The binder covers a mostly helical surface of stage III sporulation protein SpoAB from Dorea, where charged side chains surround a few aromatic and aliphatic ones. The target sequence may represent a single domain of the protein.

Target: MIKAIGAVMVILAGSGWGMLQAAKIEECYRQMRYLRKLIFRIRSEIRYSRRVLPEAFLSVGSEAQEPYKMWLLSLYERLENRQGTSLAGIWEEETRTHLPVIGIPQDMLESLIRLGGELGTIDIEMQVRTLDLYLEQMEQKMEDMRTEQKEKIRLYQCIGVTGGVFLAIILL

Starting antibody Fv: VH: EVQLVESGGGLVQPKGSLKLSCAASGFTFSDYYMNWVRQAPGKGLEWVARILTKSLNYVTYYADSVKDRFTISRDDSQSMLYLQMNNLKTEDTAMYYCVRDGFNYWGQGTSVTVSS VL: DIQMTQSPASLSASVGETVTITCRASGNIDGQLAWFQQKQGKSPQLLVYNANKLIDGVPSRFSGSGSGTQYSLKINSLQPEDFGSYYCQHETLTTSTFGGGTKLEIK

Computed backbone of the complex, before any changes:
Amino acid sequence: MIKAIGAVMVILAGSGWGMLQAAKIEECYRQMRYLRKLIFRIRSEIRYSRRVLPEAFLSVGSEAQEPYKMWLLSLYERLENRQGTSLAGIWEEETRTHLPVIGIPQDMLESLIRLGGELGTIDIEMQVRTLDLYLEQMEQKMEDMRTEQKEKIRLYQCIGVTGGVFLAIILL
Amino acid sequence: EVQLVESGGGLVQPKGSLKLSCAASGFTFSDYYMNWVRQAPGKGLEWVARILTKSLNYVTYYADSVKDRFTISRDDSQSMLYLQMNNLKTEDTAMYYCVRDGFNYWGQGTSVTVSS
Amino acid sequence: DIQMTQSPASLSASVGETVTITCRASGNIDGQLAWFQQKQGKSPQLLVYNANKLIDGVPSRFSGSGSGTQYSLKINSLQPEDFGSYYCQHETLTTSTFGGGTKLEIK
């Protein structure tokens, strides 16, 4: 009786772990989609209104959810104050401070940080083009992620259930 | 002042060909993506094609309705945009507009009529 | 590809009325939507980008709103110069799609 109850609880714990791993994959994709939306809005502010970058960050940041809101509003404030560093330096510091928690792939986060180095020394027309290149990278990465998503989710769920069953057998 | 002036429209028979031109001035043409948009008489707007800049390898995109029949091209040295239209159909009858990236600057349009 | 369905196809209103034109996307476009005005015999003019941002010089009686798949253009206190056709547009790097248009006629 007690061993059978323990075996059931171990199997349920393994299955729960698999479901949590699947949820992490889905959250990563959702964060990539939201970031892409924000980058596209920054692009539109530059393109249509010919806003300088700090004004675009303020406009988009005012409507964004956390942690992206603090990221963009901090960029705005630091750029308006021009406190001793370039746009690239400010962008790197704020991006590394605010965005690792969103859990996107590390290669995409590093590419985002490099983007700031490219934006700070170019005119408005080139800024739009630079943002388009990053958006294309994001779109390709998201397509790759979508292709793999269903199989990875199923795999982690199977590992969780199978692992739980295996541990339950050992404990008997 | 940004100006876009289309030319090359006219009457053409079905399955014929026509090449439209757009002369651009008042801005650095090579920095902008360029588009063609058409409007059939009494109908709405339909995007036709886009061509990107040299830094993006002049990649082109087309609406499904014109794919494989139309070819967009540009000459950055002359600030000219082109649309080569082949195998024309009566449904291609429209006013064709040259449009700069952002869609905030449009030419006056050139009329194309495909009729037997 | 995303398709845009615009309604109504035509609309009659008196000067001073408030009208709303709607645009529905076939999928979530995340606010990547623009509104254009085309007066008779003229090229289209951009009014709104990013669903709710007015281009400089556009009167404040115009406003855009919406999210996800459903968007609206509202014109408060209609003026005689607002007569014409209105189009919504969704744009990505690779494609652009216009709505079917709304003809606004003044009674």
């Amino acid at each position: 009786m007690i061993k059978a109850i323990g075996a059931v609880m171990v199997i349920l714990a393994g299955s729960g772990w698999g479901m949590l791993q699947a949820a992490k994959i889905e959250e990563c994709y959702r964060q990539m989609r939201y970031l892409r939306k924000l980058i596209f809005r920054i692009r539109s502010e530059i393109r249509y209104s010919r806003r300088v970058l700090p004004e675009a960050f303020l406009s988009v940041g005012s409507e964004a959810q956390e942690p992206y809101k603090m990221w963009l509003l901090s960029l705005y404030e630091r750029l308006e104050n021009r406190q001793g560093t370039s746009l690239a330096g400010i962008w790197e510091e704020e991006t590394r401070t605010h965005l690792p928690v969103i859990g996107i792939p590390q290669d995409m986060l590093e590419s985002l940080i490099r983007l700031g180095g490219e934006l700070g020394t170019i005119d408005i027309e080139m800024q739009v083009r630079t943002l388009d290149l990053y958006l294309e990278q994001m779109e390709q990465k998201m397509e790759d992620m979508r292709t793999e998503q269903k199989e990875k989710i199923r795999l982690y769920q199977c590992i969780g259930v199978t692992g739980g069953v295996f541990l339950a057998i050992i404990l008997l | 002042e940004v100006q876009l002036v289309e030319s090359g429209g006219g009457l053409v028979q079905p399955k014929g060909s026509l090449k439209l031109s757009c002369a651009a001035s008042g801005f650095t043409f090579s920095d902008y993506y360029m588009n063609w948009v058409r409007q059939a008489p009494g109908k709405g707007l339909e995007w036709v094609a886009r061509i990107l800049t040299k830094s993006l390898n002049y990649v082109t995109y087309y609406a499904d309705s014109v794919k494989d029949r139309f070819t967009i091209s540009r000459d950055d040295s002359q600030s000219m945009l082109y649309l080569q239209m082949n195998n024309l159909k009566t449904e291609d009858t429209a006013m064709y507009y040259c449009v700069r990236d952002g869609f905030n600057y449009w030419g006056q349009g050139t009329s194309v009529t495909v009729s037997s | 590809d995303i398709q845009m369905t615009q309604s109504p196809a035509s609309l009659s209103a008196s000067v001073g009325e408030t009208v709303t034109i709607t645009c529905r996307a076939s999928g979530n476009i995340d606010g990547q939507l623009a509104w254009f005005q085309q007066k008779q015999g003229k090229s289209p003019q951009l009014l709104v980008y990013n669903a709710n941002k007015l281009i400089d010089g556009v009167p404040s009686r115009f406003s855009g709103s919406g999210s996800g798949t459903q968007y609206s253009l509202k014109i408060n206190s209609l003026q005689p110069e607002d007569f014409g056709s209105y189009y919504c547009q969704h744009e990505t790097l690779t494609t652009s799609t216009f709505g079917g248009g709304t003809k606004l006629e003044i009674k």

Heavy and light chain residues carry the prefixes H: and L:, and unprefixed residues belong to the target. Numbering is sequential along each chain, with no antibody scheme applied. All structures and effects described here are computed, not measured. Each variant is compared with the parent sequence, the best design up to that point.

## Variant 1

H:G102K with L:L93E gives a large predicted loss. In the parent sequence, H:Gly102 in CDR-H3 grazes Arg47 and Tyr48, and L:Leu93 in CDR-L3 grazes Asp132 and Glu136. The variant yields no reliable pose. Each edit brings a charge near its own kind, so repulsion is plausible at either site.

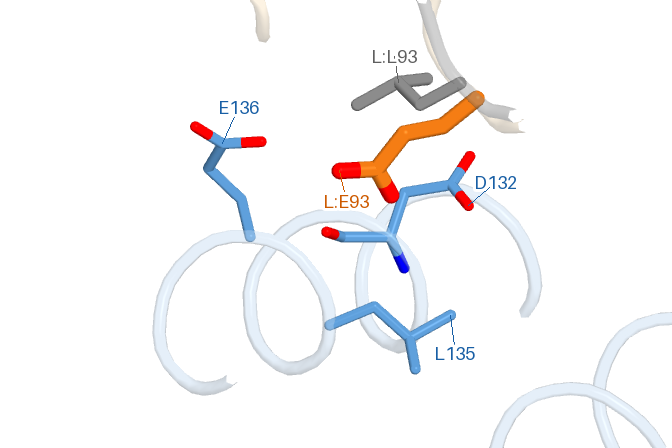
L:L93E overlaid on the parent pose near Asp132, Leu135 and Glu136, with the old side chain gray, the new one orange and target residues blue. In every panel, a dashed line is a polar contact in that particular model; the text goes by what most predictions agree on, which may be fewer bonds.

## Variant 2

H:G102T alone comes out behind in the prediction, and its binding geometry is uncertain. Glycine takes up almost no room beside Arg47 and Tyr48; a branched threonine may crowd them or disfavor the loop's shape.

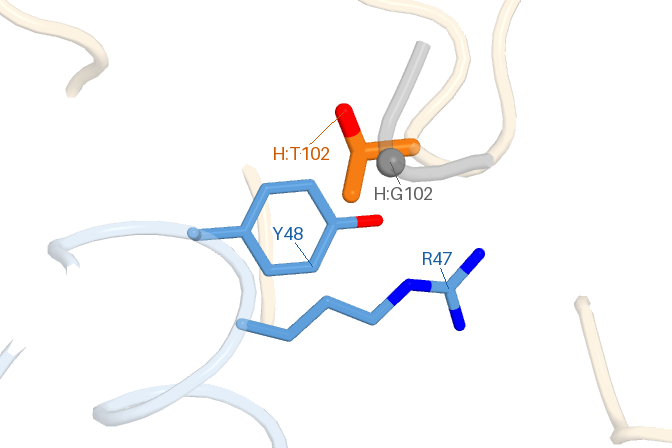
H:G102T beside Arg47 and Tyr48.

## Variant 3

H:L52R is predicted to boost binding. The CDR-H2 leucine has no stable partner, whereas the longer, positive arginine forms a salt bridge with Glu136, the likely source of the gain. Elsewhere, H:Tyr32 gains a hydrogen bond to target Arg50, H:Asp101 packs against Arg47, and L:Asn50 meets Arg41. The edit is carried forward.

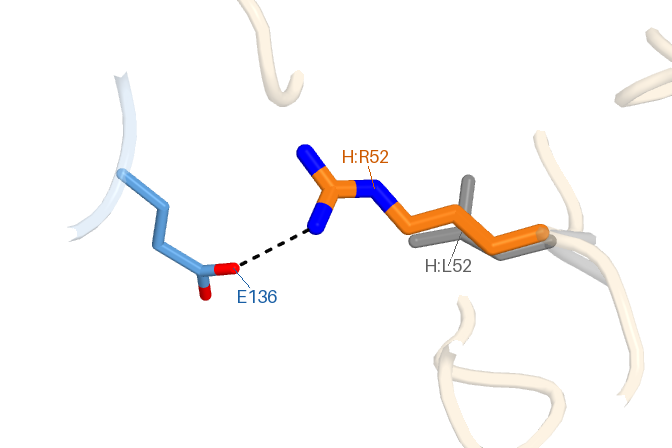
H:L52R with Glu136.

## Variant 4

For H:D101W with L:L93I, the predicted effect is strongly negative. H:Asp101 pairs with Arg47, and in the current parent sequence L:Leu93 rests against Phe40, Asp132, Leu135, Glu136 and Glu139. No dependable pose emerges. Bulky tryptophan cannot supply the salt bridge, though isoleucine's different branching may also contribute.

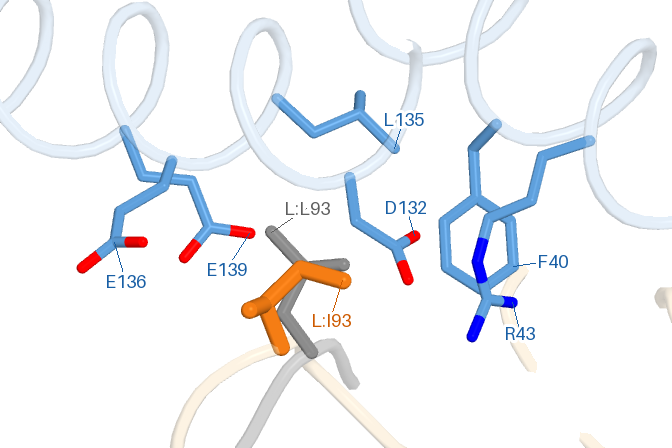
L:L93I among Phe40, Arg43, Asp132, Leu135, Glu136 and Glu139.

## Variant 5

With H:G102K and L:L93P, predicted binding is much weaker, and the model cannot place the antibody with confidence. Lysine again approaches Arg47, while proline could bend CDR-L3 and disturb the packing around Phe40 and Leu135. The recurring lysine is suspect, but it is never tested alone.

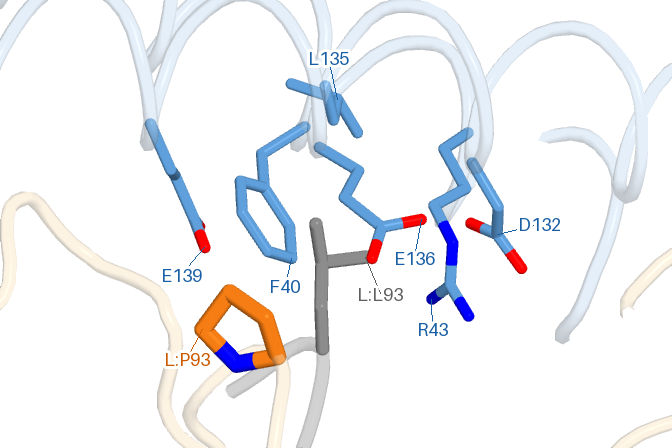
L:L93P overlaid on the parent pose near Phe40, Leu135 and Glu136.

## Variant 6

H:R52I with H:G102L falls far behind in the prediction, leaving no trustworthy pose. Isoleucine cannot keep the salt bridge to Glu136, and leucine adds bulk beside Arg47 and Tyr48. Either change could be responsible.

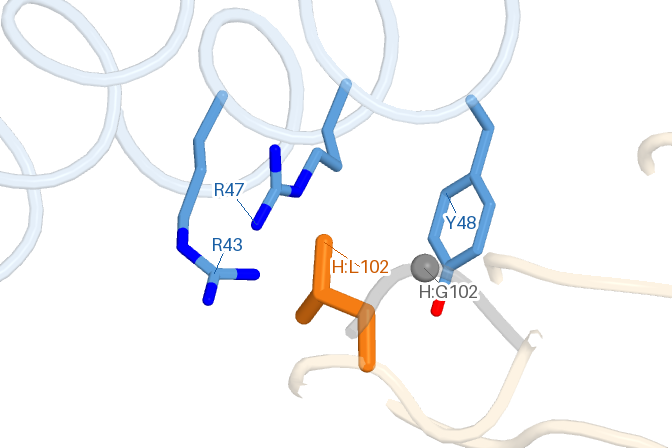
H:G102L near Arg43, Arg47 and Tyr48.

## Variant 7

L:G31E with L:L93S leaves predicted binding about the same. In CDR-L1, glutamate replaces a glancing contact with Arg41 by salt bridges to Lys37 and Arg41. Serine exchanges the leucine's broad packing for a hydrogen bond to Glu139. Other hydrogen bonds shift too: H:Tyr61 gains one to Glu136, while L:Tyr49 loses one to Glu45. Gains and losses may cancel, and neither edit is kept.

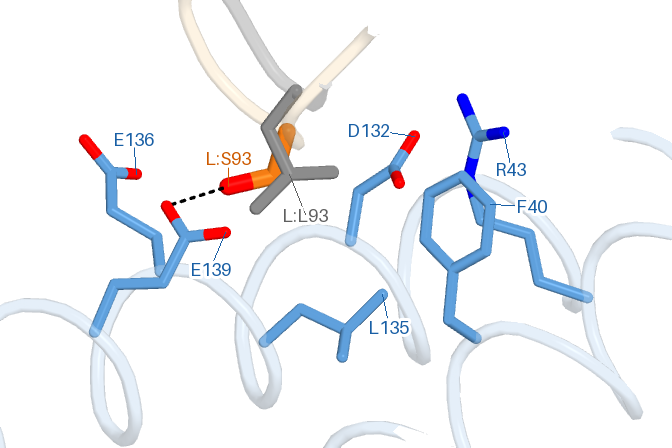
L:L93S near Phe40, Leu135, Glu136 and Glu139.

## Variant 8

The predicted effect of H:F103Y with L:N28K is neutral. The slight contact of H:Phe103 with Arg47 disappears, and L:Lys28 merely brushes Arg33, where asparagine makes a backbone hydrogen bond. Neither contact appears essential, and the parent sequence stands.

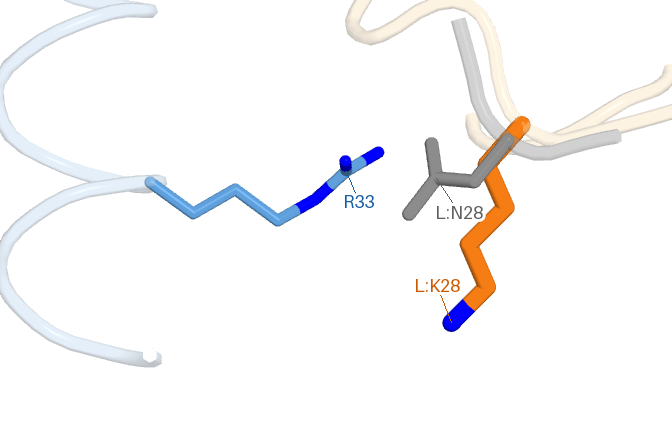
L:N28K beside Arg33.

## Variant 9

H:Y33K with L:I55E is predicted to diminish binding sharply. H:Tyr33 in CDR-H1 packs against Asp132 and hydrogen-bonds to it, while L:Ile55 in CDR-L2 lies against Tyr48. The variant has no reliable pose. Lysine could in principle pair with Asp132, but both edits replace packing surfaces with flexible, charged groups, which probably fit less well.

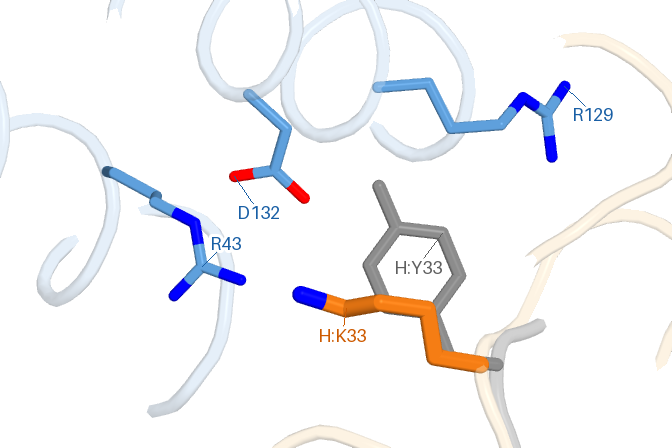
H:Y33K overlaid on the parent pose near Arg43, Arg129 and Asp132.

## Variant 10

H:T53D with L:Q32E brings a predicted gain. In CDR-H2, aspartate turns threonine's faint contact with Arg129 into a salt bridge. In CDR-L1, glutamate preserves the similarly shaped glutamine's packing on Phe40 and adds a salt bridge to Arg36. Elsewhere, H:Arg100 is no longer close to the like-charged target Arg50, although H:Tyr32 loses its hydrogen bond there. Better charge matching probably explains the gain, with each edit's share unknown. Both are carried forward.

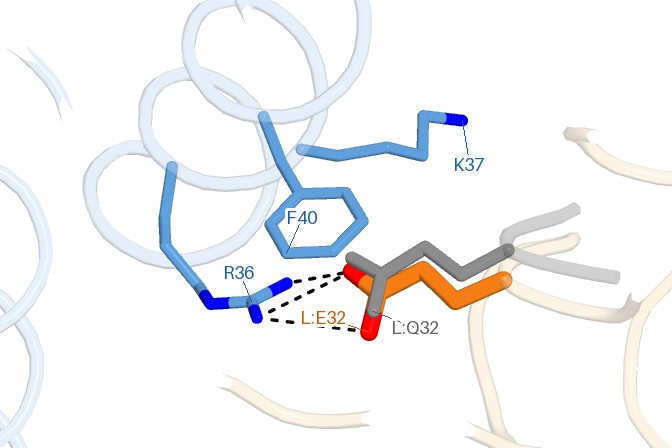
L:Q32E with Arg36, Lys37 and Phe40.

## Variant 11

A large predicted loss follows H:G102M with L:Y49R. Framework residue L:Tyr49 lies against Ser44, Glu45 and Tyr48 and hydrogen-bonds to Glu45 and Ser49. Arginine may not reproduce the ring's fit, and methionine may crowd Arg47 and Tyr48, but the pose is too uncertain to tell.

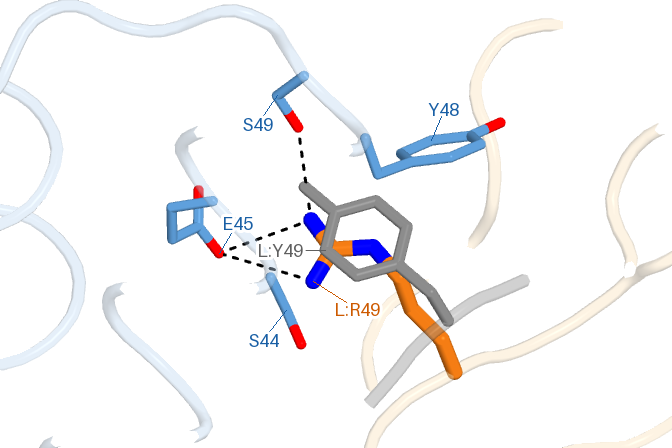
L:Y49R near Ser44, Glu45, Tyr48 and Ser49.

## Variant 12

H:G102P with L:E91D comes out ahead in the prediction. Proline packs against Arg47 and Tyr48, which glycine only grazes. In CDR-L3, the shorter aspartate forms a salt bridge with Arg47, replacing the hydrogen bond that glutamate makes to Tyr48 in the parent sequence. The gain comes despite new like-charge approaches, H:Asp31 to Glu125 and H:Arg50 to Arg47.

Proline's compact ring may fill the space and steady the loop in a way the other replacements cannot. Neither edit is tested alone, so they share the credit, and both are kept.

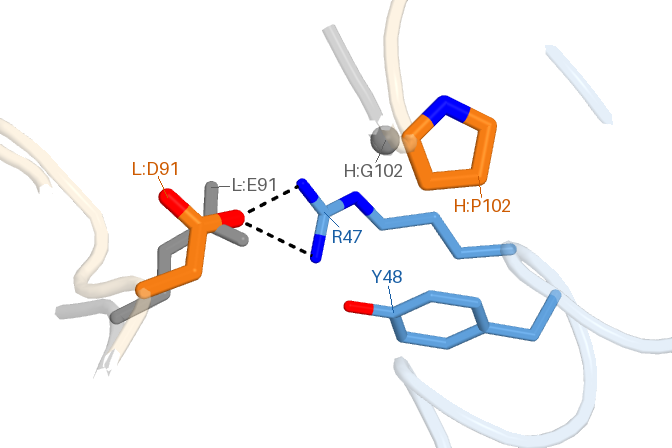
L:E91D and H:G102P with Arg47 and Tyr48.

## Variant 13

Predicted binding is far weaker with H:F103Y and L:Y49D, and no dependable pose is found. H:Phe103 only skims Arg47, and H:F103Y appeared earlier in a neutral variant. Suspicion therefore falls on L:Y49D, which removes the ring and puts a negative charge near Glu45.

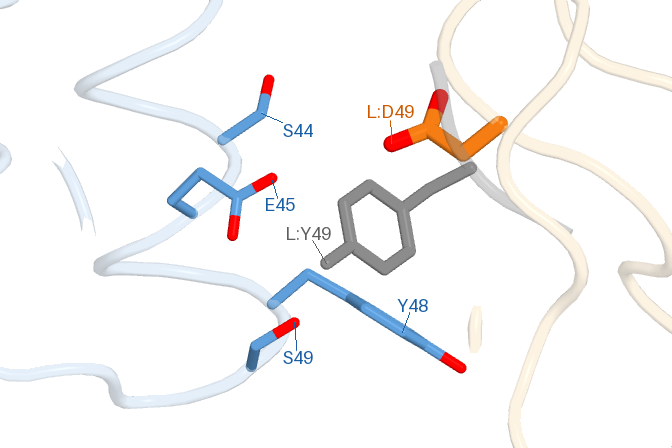
L:Y49D near Ser44, Glu45, Tyr48 and Ser49.

## Variant 14

For L:Y49S with L:T94N, the predicted effect is negative. Serine still touches Tyr48 but loses the tyrosine's contacts with Ser44, Glu45 and Ser49. Neither residue at L:94 engages the target steadily, so the missing ring is the likelier cause. A new salt bridge from H:Asp31 to Arg129 and a hydrogen bond from L:Lys53 to Ser59 do not compensate.

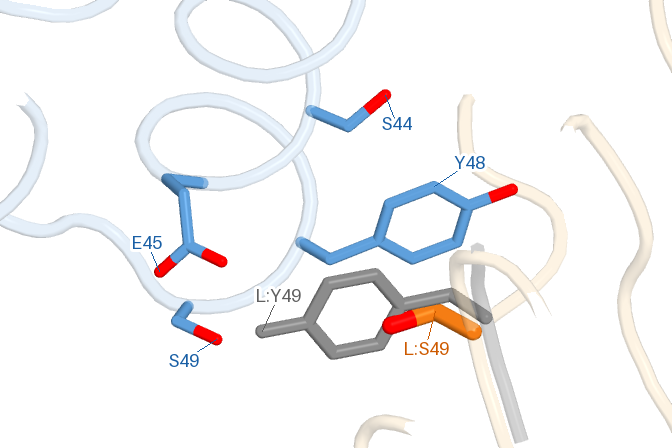
L:Y49S near Ser44, Glu45, Tyr48 and Ser49.

## Variant 15

L:K53R makes little predicted difference. This CDR-L2 position trades a salt bridge with Glu63 for one with Glu45 and adds a hydrogen bond to Ser59, but it also approaches the positive Arg51. The exchange seems even, and lysine stays.

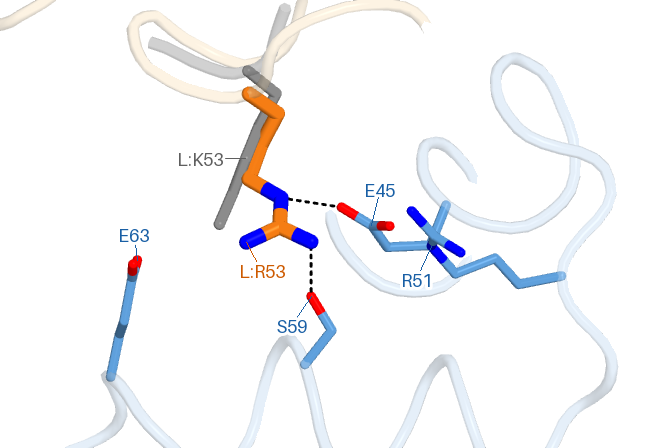
L:K53R among Glu45, Arg51, Ser59 and Glu63.

## What the target asks of a binder

The best design is variant 12, carrying H:L52R, H:T53D, H:G102P, L:Q32E and L:E91D. It comes out far ahead of the start in the prediction, with a confidently modelled interface.

Final sequence: VH: EVQLVESGGGLVQPKGSLKLSCAASGFTFSDYYMNWVRQAPGKGLEWVARIRDKSLNYVTYYADSVKDRFTISRDDSQSMLYLQMNNLKTEDTAMYYCVRDPFNYWGQGTSVTVSS VL: DIQMTQSPASLSASVGETVTITCRASGNIDGELAWFQQKQGKSPQLLVYNANKLIDGVPSRFSGSGSGTQYSLKINSLQPEDFGSYYCQHDTLTTSTFGGGTKLEIK

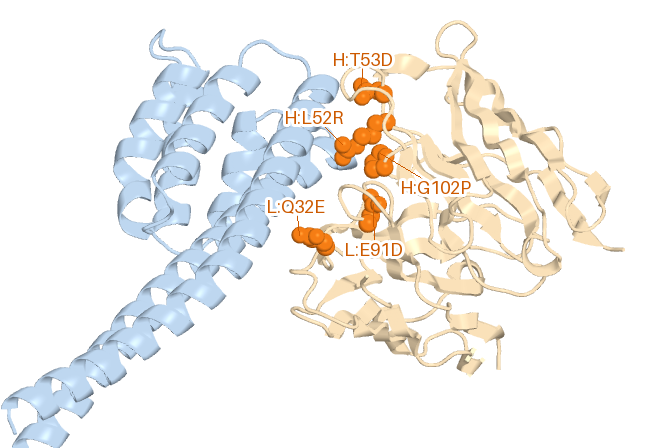
The final complex, with the target pale blue, the binder pale orange and side chains that differ from the start as orange spheres.

The predictions favor charges matched to individual partners. Acidic side chains suit H:53 opposite Arg129, L:32 opposite Arg36, and H:101 and L:91 opposite Arg47. The unedited L:Asp30 likewise pairs with Arg33. Arginine suits H:52 opposite Glu136, and either lysine or arginine serves at L:53.

They also favor close packing around Tyr48, from tyrosine at L:49, isoleucine at L:55 and proline at H:102, along with tyrosine at H:33 against Asp132. Leucine at L:93 covers Phe40 and Leu135, though serine is tolerated alongside L:G31E.

The changes to avoid are long or branched side chains at H:102, removal of the L:Tyr49 ring, and loss of the salt bridges from H:52 and H:101. Most of this evidence comes from paired edits, so it is firmer for combinations than for single positions.